# Nanobody mutants against a Bacillaceae DUF1653 domain-containing protein

Target: MEGRIIVKRGEFYKHFKGNTYQVMGLALDSESKEVMVIYKSFKDEITWVRPYSEFTDVHPEHNVKRFKKVEVTE

Starting nanobody, numbered sequentially: QVQLQESGGGLVQAGGSLRLSCAASGRTSSIYFMGWFRQAPGKEREFVAAILLDSDLSYDADSVKGRFAISRDNAKNTVYLQMNSLKPEDTAVYYCAASLTVGKLARREEYDYWGQGTQVTVSS

Folding the sequences together gives this model.
Amino acid sequence: MEGRIIVKRGEFYKHFKGNTYQVMGLALDSESKEVMVIYKSFKDEITWVRPYSEFTDVHPEHNVKRFKKVEVTE
Amino acid sequence: QVQLQESGGGLVQAGGSLRLSCAASGRTSSIYFMGWFRQAPGKEREFVAAILLDSDLSYDADSVKGRFAISRDNAKNTVYLQMNSLKPEDTAVYYCAASLTVGKLARREEYDYWGQGTQVTVSS
């Protein structure tokens, strides 16, 4: 049922708590070489970073997708 | 399941070039990234290079930076390792590997599937 989740620059995602973000790109952690997602909040313009595996996970406490891809129409 | 098949290895003189290929078959749509590792006799398997499929994000080990380049075809079923300016210390069995999760590109434990390897021998 659940397939591979591909996160690309420019895509919009909604966090399960309601805030919407835009993916600014991917990066590597300089020490571990872990793939990170860089994303920016619509609410306050803060740029955040999180491991790709966490960005695409099912939240362990709430048992819902942490982020869900959405379409944004101004 | 995923199967990986390496090709392109061989004997080459120092300073020469080789291009390794790794063809993936089976459930290839489940692969997030692919990489190359190498193992010389008596040594542990070490990371060489990796690429995240569906993006341009890649990483090369310091020992090969500027000499080796990882790339992929548009279908994302095959990755390549272009090896230039080869040195005798590059002599090893080269293994292709694939990961079904996105994590640490250089960590051997992240890779779920492995090829059988192809021998590269660099003579002085």

All structures and outcomes here are model predictions, untested by experiment.

## CDR1 and CDR3

The first mutant combined Tyr32→Leu and Val102→Pro. Tyr32 had rested against target Arg4 and hydrogen-bonded to the Ile5 backbone, while Val102 met target Val35 and Tyr52. Predicted binding deteriorated sharply. Leu32 kept Arg4 but lost the hydrogen bond, and Pro102 traded Val35 for Ser53. Lost contacts or proline's backbone constraint could have been responsible.

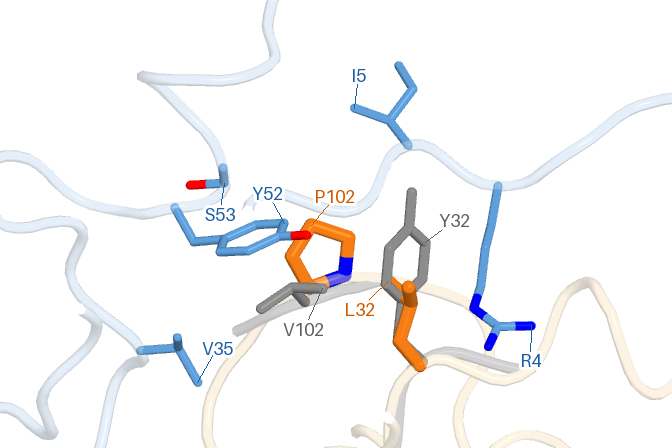
Val102→Pro and Tyr32→Leu near target Arg4, Ile5, Val35 and Tyr52, with old side chains gray, new ones orange and target residues blue. Only one of the repeated predictions is pictured each time, with dashes for its possible hydrogen bonds; a bond that most other predictions lack is treated as absent in the text.

Next came Thr28→Ile, Ser58→Thr, Ala106→Phe and Arg108→Glu. Thr28 and Ser58 had grazed target Arg4 and Leu28 respectively, Ala106 lay against target Lys33, and Arg108 had no steady partner. The predicted hold became much looser. The mutant could not be placed reliably, so crowding by Phe106 was only a possibility.

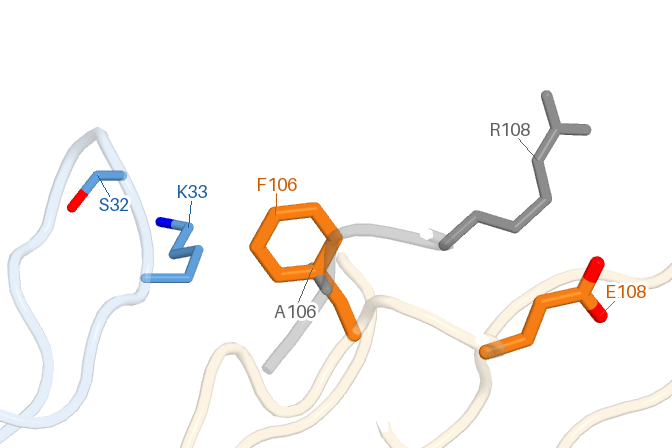
Ala106→Phe and Arg108→Glu with target Ser32 and Lys33.

Ile31→Thr, Ser55→Arg, Val102→Thr and Gly103→Glu followed. Ile31 and Gly103 had made backbone hydrogen bonds to target Arg4 and Val35 respectively, Ser55 brushed Leu26, and Val102 touched Val35 and Tyr52. With these installed, the nanobody was predicted to be far inferior. No dependable complex emerged; added polarity beside target Val35 may have contributed.

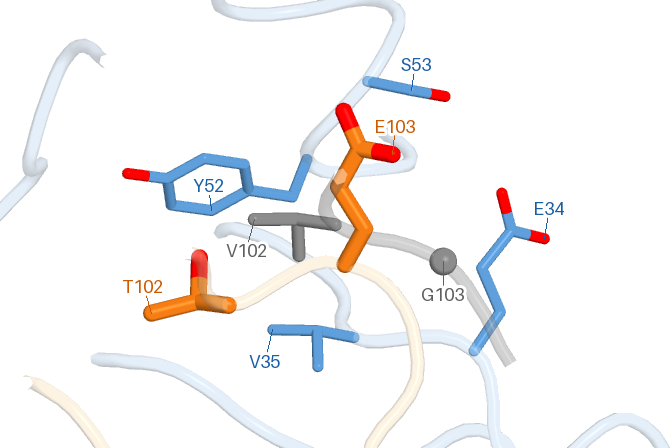
Gly103→Glu and Val102→Thr near target Glu34, Val35 and Tyr52.

## CDR2 and CDR3

Another mutant carried Leu52→Pro, Asp54→Asn, Lys104→Tyr and Leu105→Ala. Leu52 had skimmed target Leu26 and Val35; Asp54 formed a salt bridge with Arg4 and touched Ile6. Lys104 lay along target Ser32 and Glu34, and Leu105 covered Leu28 and Val35 while bonding backbone to backbone with Lys33. Introduced into the incumbent, still the starting design, these greatly weakened predicted binding. The binding mode was uncertain, though truncating Leu105 plausibly removed useful hydrophobic contact.

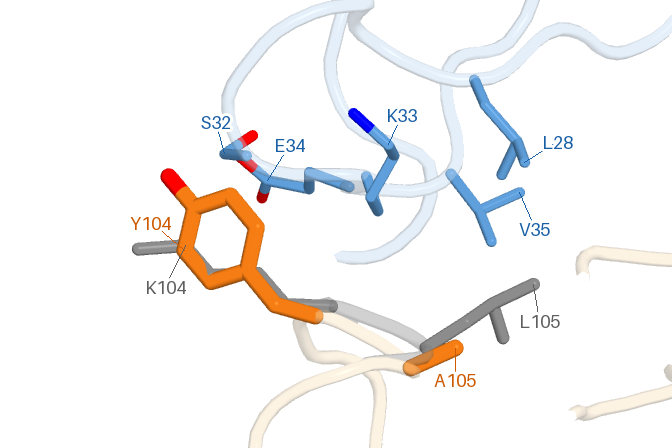
Lys104→Tyr and Leu105→Ala, overlaid on the incumbent's pose, with target Leu28 and Ser32 through Val35.

Asp54→Phe, Tyr59→Thr, Thr101→Ser and Glu109→Ser were then combined. Asp54 had bridged to target Arg4 and Tyr59 had touched Leu28 and Lys33; the other two lacked stable contacts. Predicted binding improved, and this became the incumbent. Phe54 gave up the salt bridge and settled against target Ile6, Leu26 and Tyr52, while Thr59 retained only Leu28. Binder Leu57 exchanged target Val35 for Leu26 and Ala27, and binder Leu52 gained Val35. Covering a hydrophobic patch with an aromatic ring probably outweighed an exposed ion pair, although Phe54 was never tried alone.

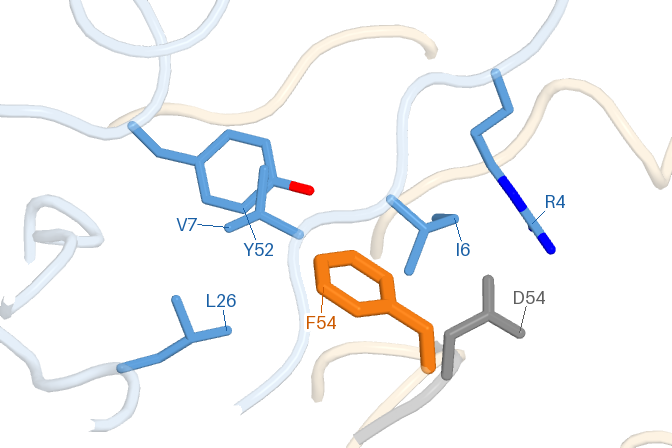
Asp54→Phe among target Arg4, Ile6, Leu26 and Tyr52.

## The target's N-terminal loop and the Val35 strand

Tyr32→His altered a residue that now touched target Arg4 and Ile6 and bonded to the Ile5 backbone. The predicted hold was neither tighter nor looser, and Tyr32 was retained. His32 contacted only Arg4, suggesting that tyrosine's other contacts were dispensable.

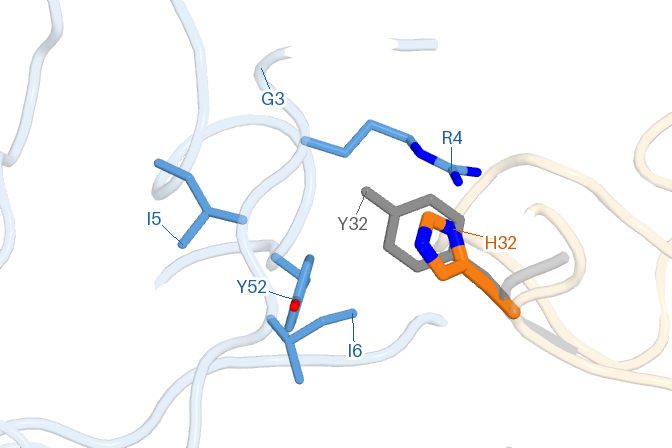
Tyr32→His beside target Arg4, Ile5 and Ile6.

Ser30→Ile, Tyr32→Asp, Gly103→Asn and Lys104→Gln came together. Ser30 had only brushed target Arg4, Tyr32 spanned Arg4 to Ile6, Gly103 bonded to Val35, and Lys104 met Ser32 and Glu34. The result was predicted to be an inferior binder. Yet Asp32 formed a salt bridge with Arg4, Asn103 kept the backbone bond, and Gln104 bonded to the Ser32 backbone while still touching Glu34. Ile30 remained marginal, and binder Leu52 lost target Val35. The new polar bonds may not have repaid the lost packing.

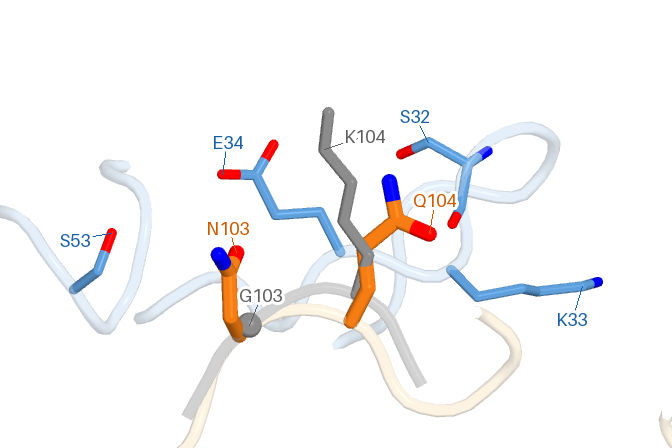
Lys104→Gln and Gly103→Asn near target Ser32, Lys33 and Glu34.

## The Leu26–Leu28 strand and its surroundings

The next mutant held Ser30→Arg, Leu57→Gln, Thr59→Ile and Gly103→Ala. Leu57 had stretched across target Leu26, Ala27 and Leu28, Thr59 met Leu28, Ser30 grazed Arg4, and Gly103 bonded to Val35. Predicted binding was greatly weakened, with no trustworthy placement. A polar amide at position 57 would suit that nonpolar strand poorly, but its effect was not isolated.

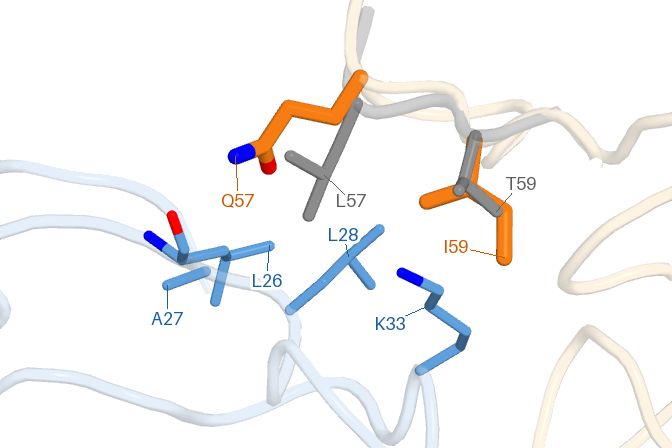
Leu57→Gln and Thr59→Ile, overlaid on the incumbent's pose, near target Leu26, Ala27 and Leu28.

Ile31→Lys, Leu57→Tyr, Lys104→Val and Leu105→Ile replaced Ile31, bonded to target Arg4; Lys104, beside Ser32 and Glu34; and the two leucines sharing target Leu28. Predicted binding deteriorated severely, and the complex was unresolved. The leucines' shape may have mattered as well as their hydrophobicity, since tyrosine is bulkier and isoleucine branches nearer the backbone.

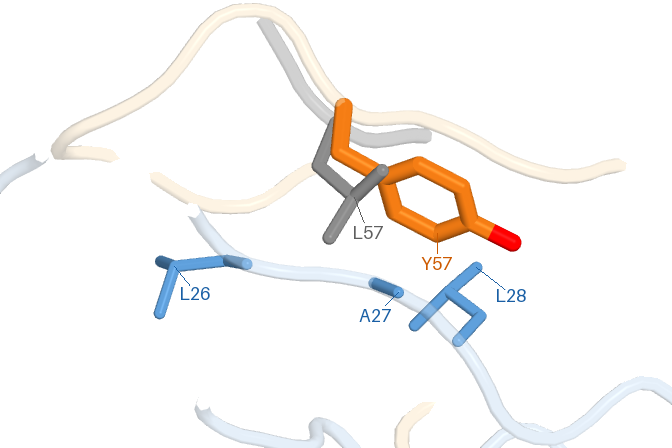
Leu57→Tyr, overlaid on the incumbent's pose, against target Leu26, Ala27 and Leu28.

Ser55→Asp and Glu110→Gln changed two residues with no consistent target contact in the incumbent. The predicted hold tightened, and both were carried forward. Asp55 now lay against target Leu26, while Gln110 still had no partner. The added contact may have helped, but leucine offers a carboxylate no charge pairing, and an indirect effect of Gln110 remained possible.

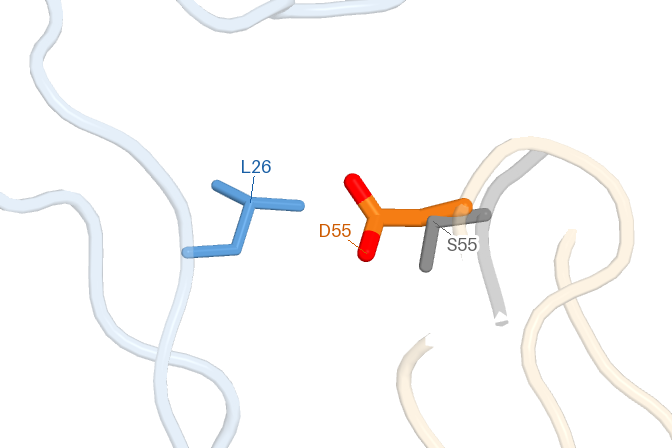
Ser55→Asp beside target Leu26.

## Lys33 and Arg4 of the target

Ala106→Pro replaced the small side chain resting on target Lys33. With it installed, the nanobody was predicted to be a far inferior binder. Pro106 made no steady contact. Binder Lys104 and Leu105 picked up target Lys33, and binder Phe33 reached Val35, but Val102 lost Val35 and Tyr32 lost its packing against Ile5 and Ile6. Proline probably reshaped CDR3, disturbing contacts well beyond its own.

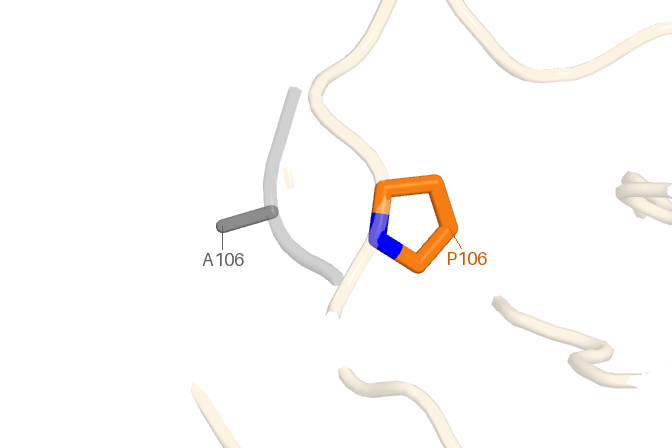
Ala106→Pro, with the earlier binder overlaid on the mutant's pose and no target residue near enough to draw.

Tyr32→Lys removed the ring lying along target Arg4, Ile5 and Ile6 and its bond to the Ile5 backbone. Predicted binding improved, giving a new incumbent. Lys32 lay against Arg4 and Ile6 and hydrogen-bonded to the Arg4 backbone. Binder Leu100, Ser101 and Leu57 gained target Arg4, Gly3 and Val35 respectively; Ser29 and Ile31 lost their bonds to Arg4, and Lys104 left Ser32. Charge complementarity could not explain lysine beside arginine. More likely, its long, flexible chain reached the backbone and let the target loop settle against CDR3.

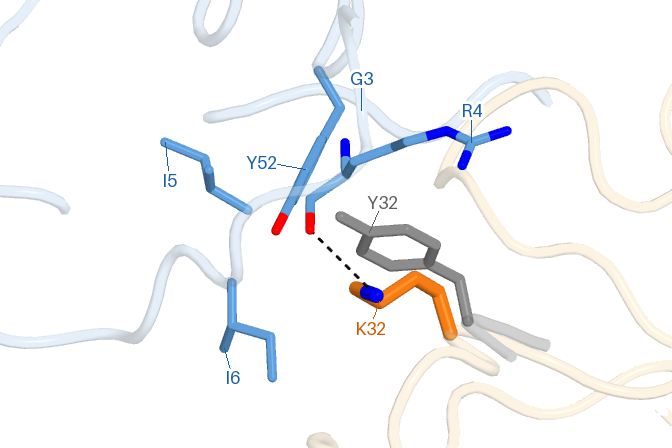
Tyr32→Lys beside target Gly3, Arg4, Ile5 and Ile6.

## Around target Leu26 and Val35

Leu52→Val shortened a residue that only skimmed target Leu26. Predicted binding deteriorated. Val52 had no steady target contact. So small a loss hardly explained the result; leucine may also have supported the neighboring binder loops.

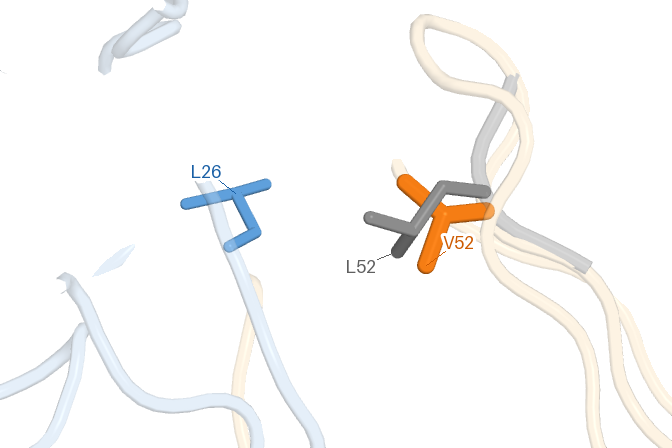
Leu52→Val near target Leu26.

Phe54→Gly and Asp55→Tyr altered the ring contacting target Ile6, Leu26 and Tyr52 and its neighbor on Leu26. The predicted hold loosened. Gly54 merely brushed Gly3, while Tyr55 lay on Leu26 and bonded to its backbone. The nanobody shifted, gaining contacts with target Met1 and Ile5, while binder Lys32, Leu57 and Leu100 lost Ile6, Val35 and Arg4 respectively. An aromatic at 55 apparently could not substitute for one at 54.

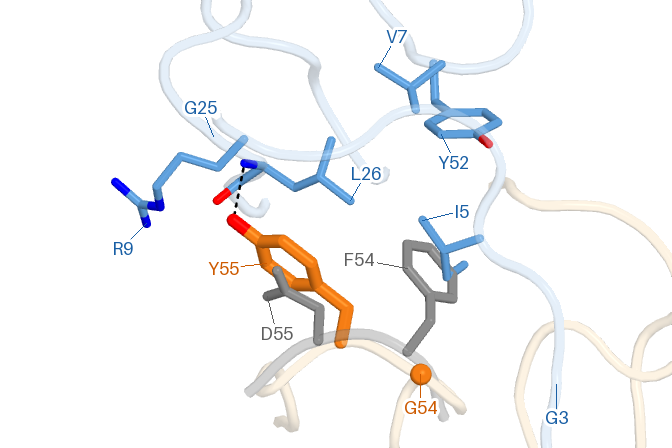
Phe54→Gly and Asp55→Tyr near target Gly3, Ile5, Leu26 and Tyr52.

Leu52→Glu, Thr59→Lys, Lys104→Asn and Leu105→Phe were tried together. Leu52 had grazed target Leu26, Thr59 touched Leu28, Lys104 touched Glu34, and Leu105 covered Leu28 and Val35 while bonding to Lys33. A far inferior binder was predicted, without a reliable binding geometry. Charges near the target's leucines, or a ring too large for position 105, could have been the cause.

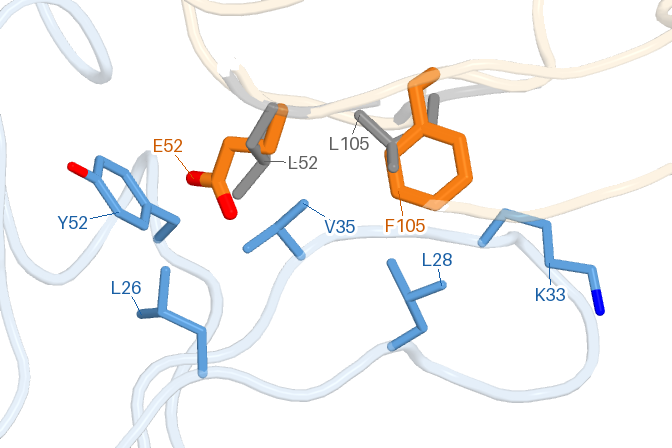
Leu105→Phe and Leu52→Glu, overlaid on the incumbent's pose, near target Leu26, Leu28, Lys33 and Val35.

Leu52→Glu was also combined with Leu57→Phe, Ser101→Asn and Gly103→Arg. Leu52 had bordered target Leu26, Leu57 spanned Leu26 to Leu28 and Val35, Ser101 touched Gly3, and Gly103 bonded to Val35. Predicted binding was greatly weakened. No credible complex was obtained, so added bulk and buried charge remained unseparated suspects.

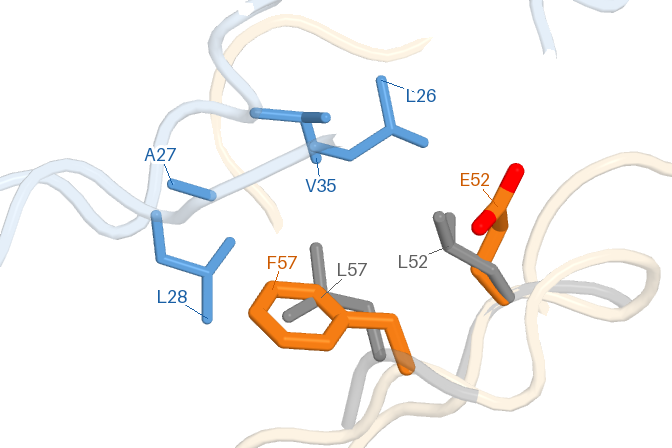
Leu57→Phe and Leu52→Glu, overlaid on the incumbent's pose, near target Leu26, Ala27, Leu28 and Val35.

## The assembled interface

The best design carried Tyr32→Lys, Asp54→Phe, Ser55→Asp, Tyr59→Thr, Thr101→Ser, Glu109→Ser and Glu110→Gln. Its interface was modelled with confidence, and it was predicted to bind far better than the starting nanobody.

Its sequence: QVQLQESGGGLVQAGGSLRLSCAASGRTSSIKFMGWFRQAPGKEREFVAAILLFDDLSTDADSVKGRFAISRDNAKNTVYLQMNSLKPEDTAVYYCAASLSVGKLARRSQYDYWGQGTQVTVSS

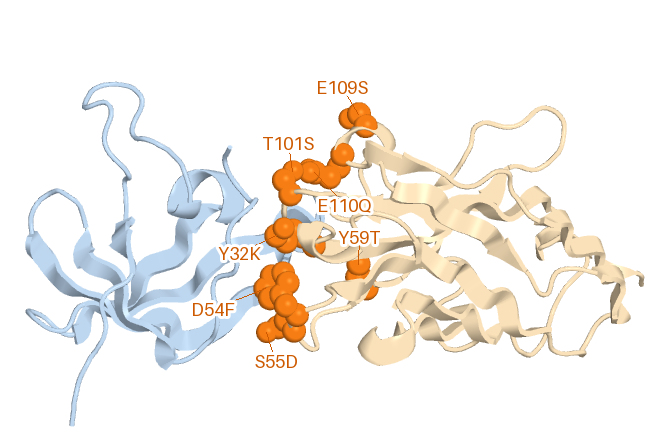
The final complex, with the target pale blue, the binder pale orange and side chains that differ from the start shown as orange spheres.

## What the target wants

The predictions favored hydrophobic coverage framed by backbone hydrogen bonds. On the binder, that meant an aromatic at 54 against target Ile6, Leu26 and Tyr52, leucines at 57 and 105 over target Leu28 and Val35, and Val102 against target Val35 and Tyr52. Binder Asp55 and Thr59 edged this surface. Backbone bonds joined binder Val102, Gly103 and Leu105 to target Gly3, Val35 and Lys33 respectively, with Lys104 beside target Glu34 and a small Ala106 against Lys33.

At the target's N-terminal loop, the predictions favored a long, flexible lysine at binder position 32 reaching the Arg4 backbone. A salt bridge to Arg4 was unnecessary.

They argued against proline at binder position 106 and shortening Leu52 to valine, each shown by a single mutation. Every mutant that replaced Phe54, Leu57, Val102, Gly103, Lys104 or Leu105 also had weaker predicted binding, but each carried other changes, so keeping those residues was the cautious choice rather than a demonstrated requirement.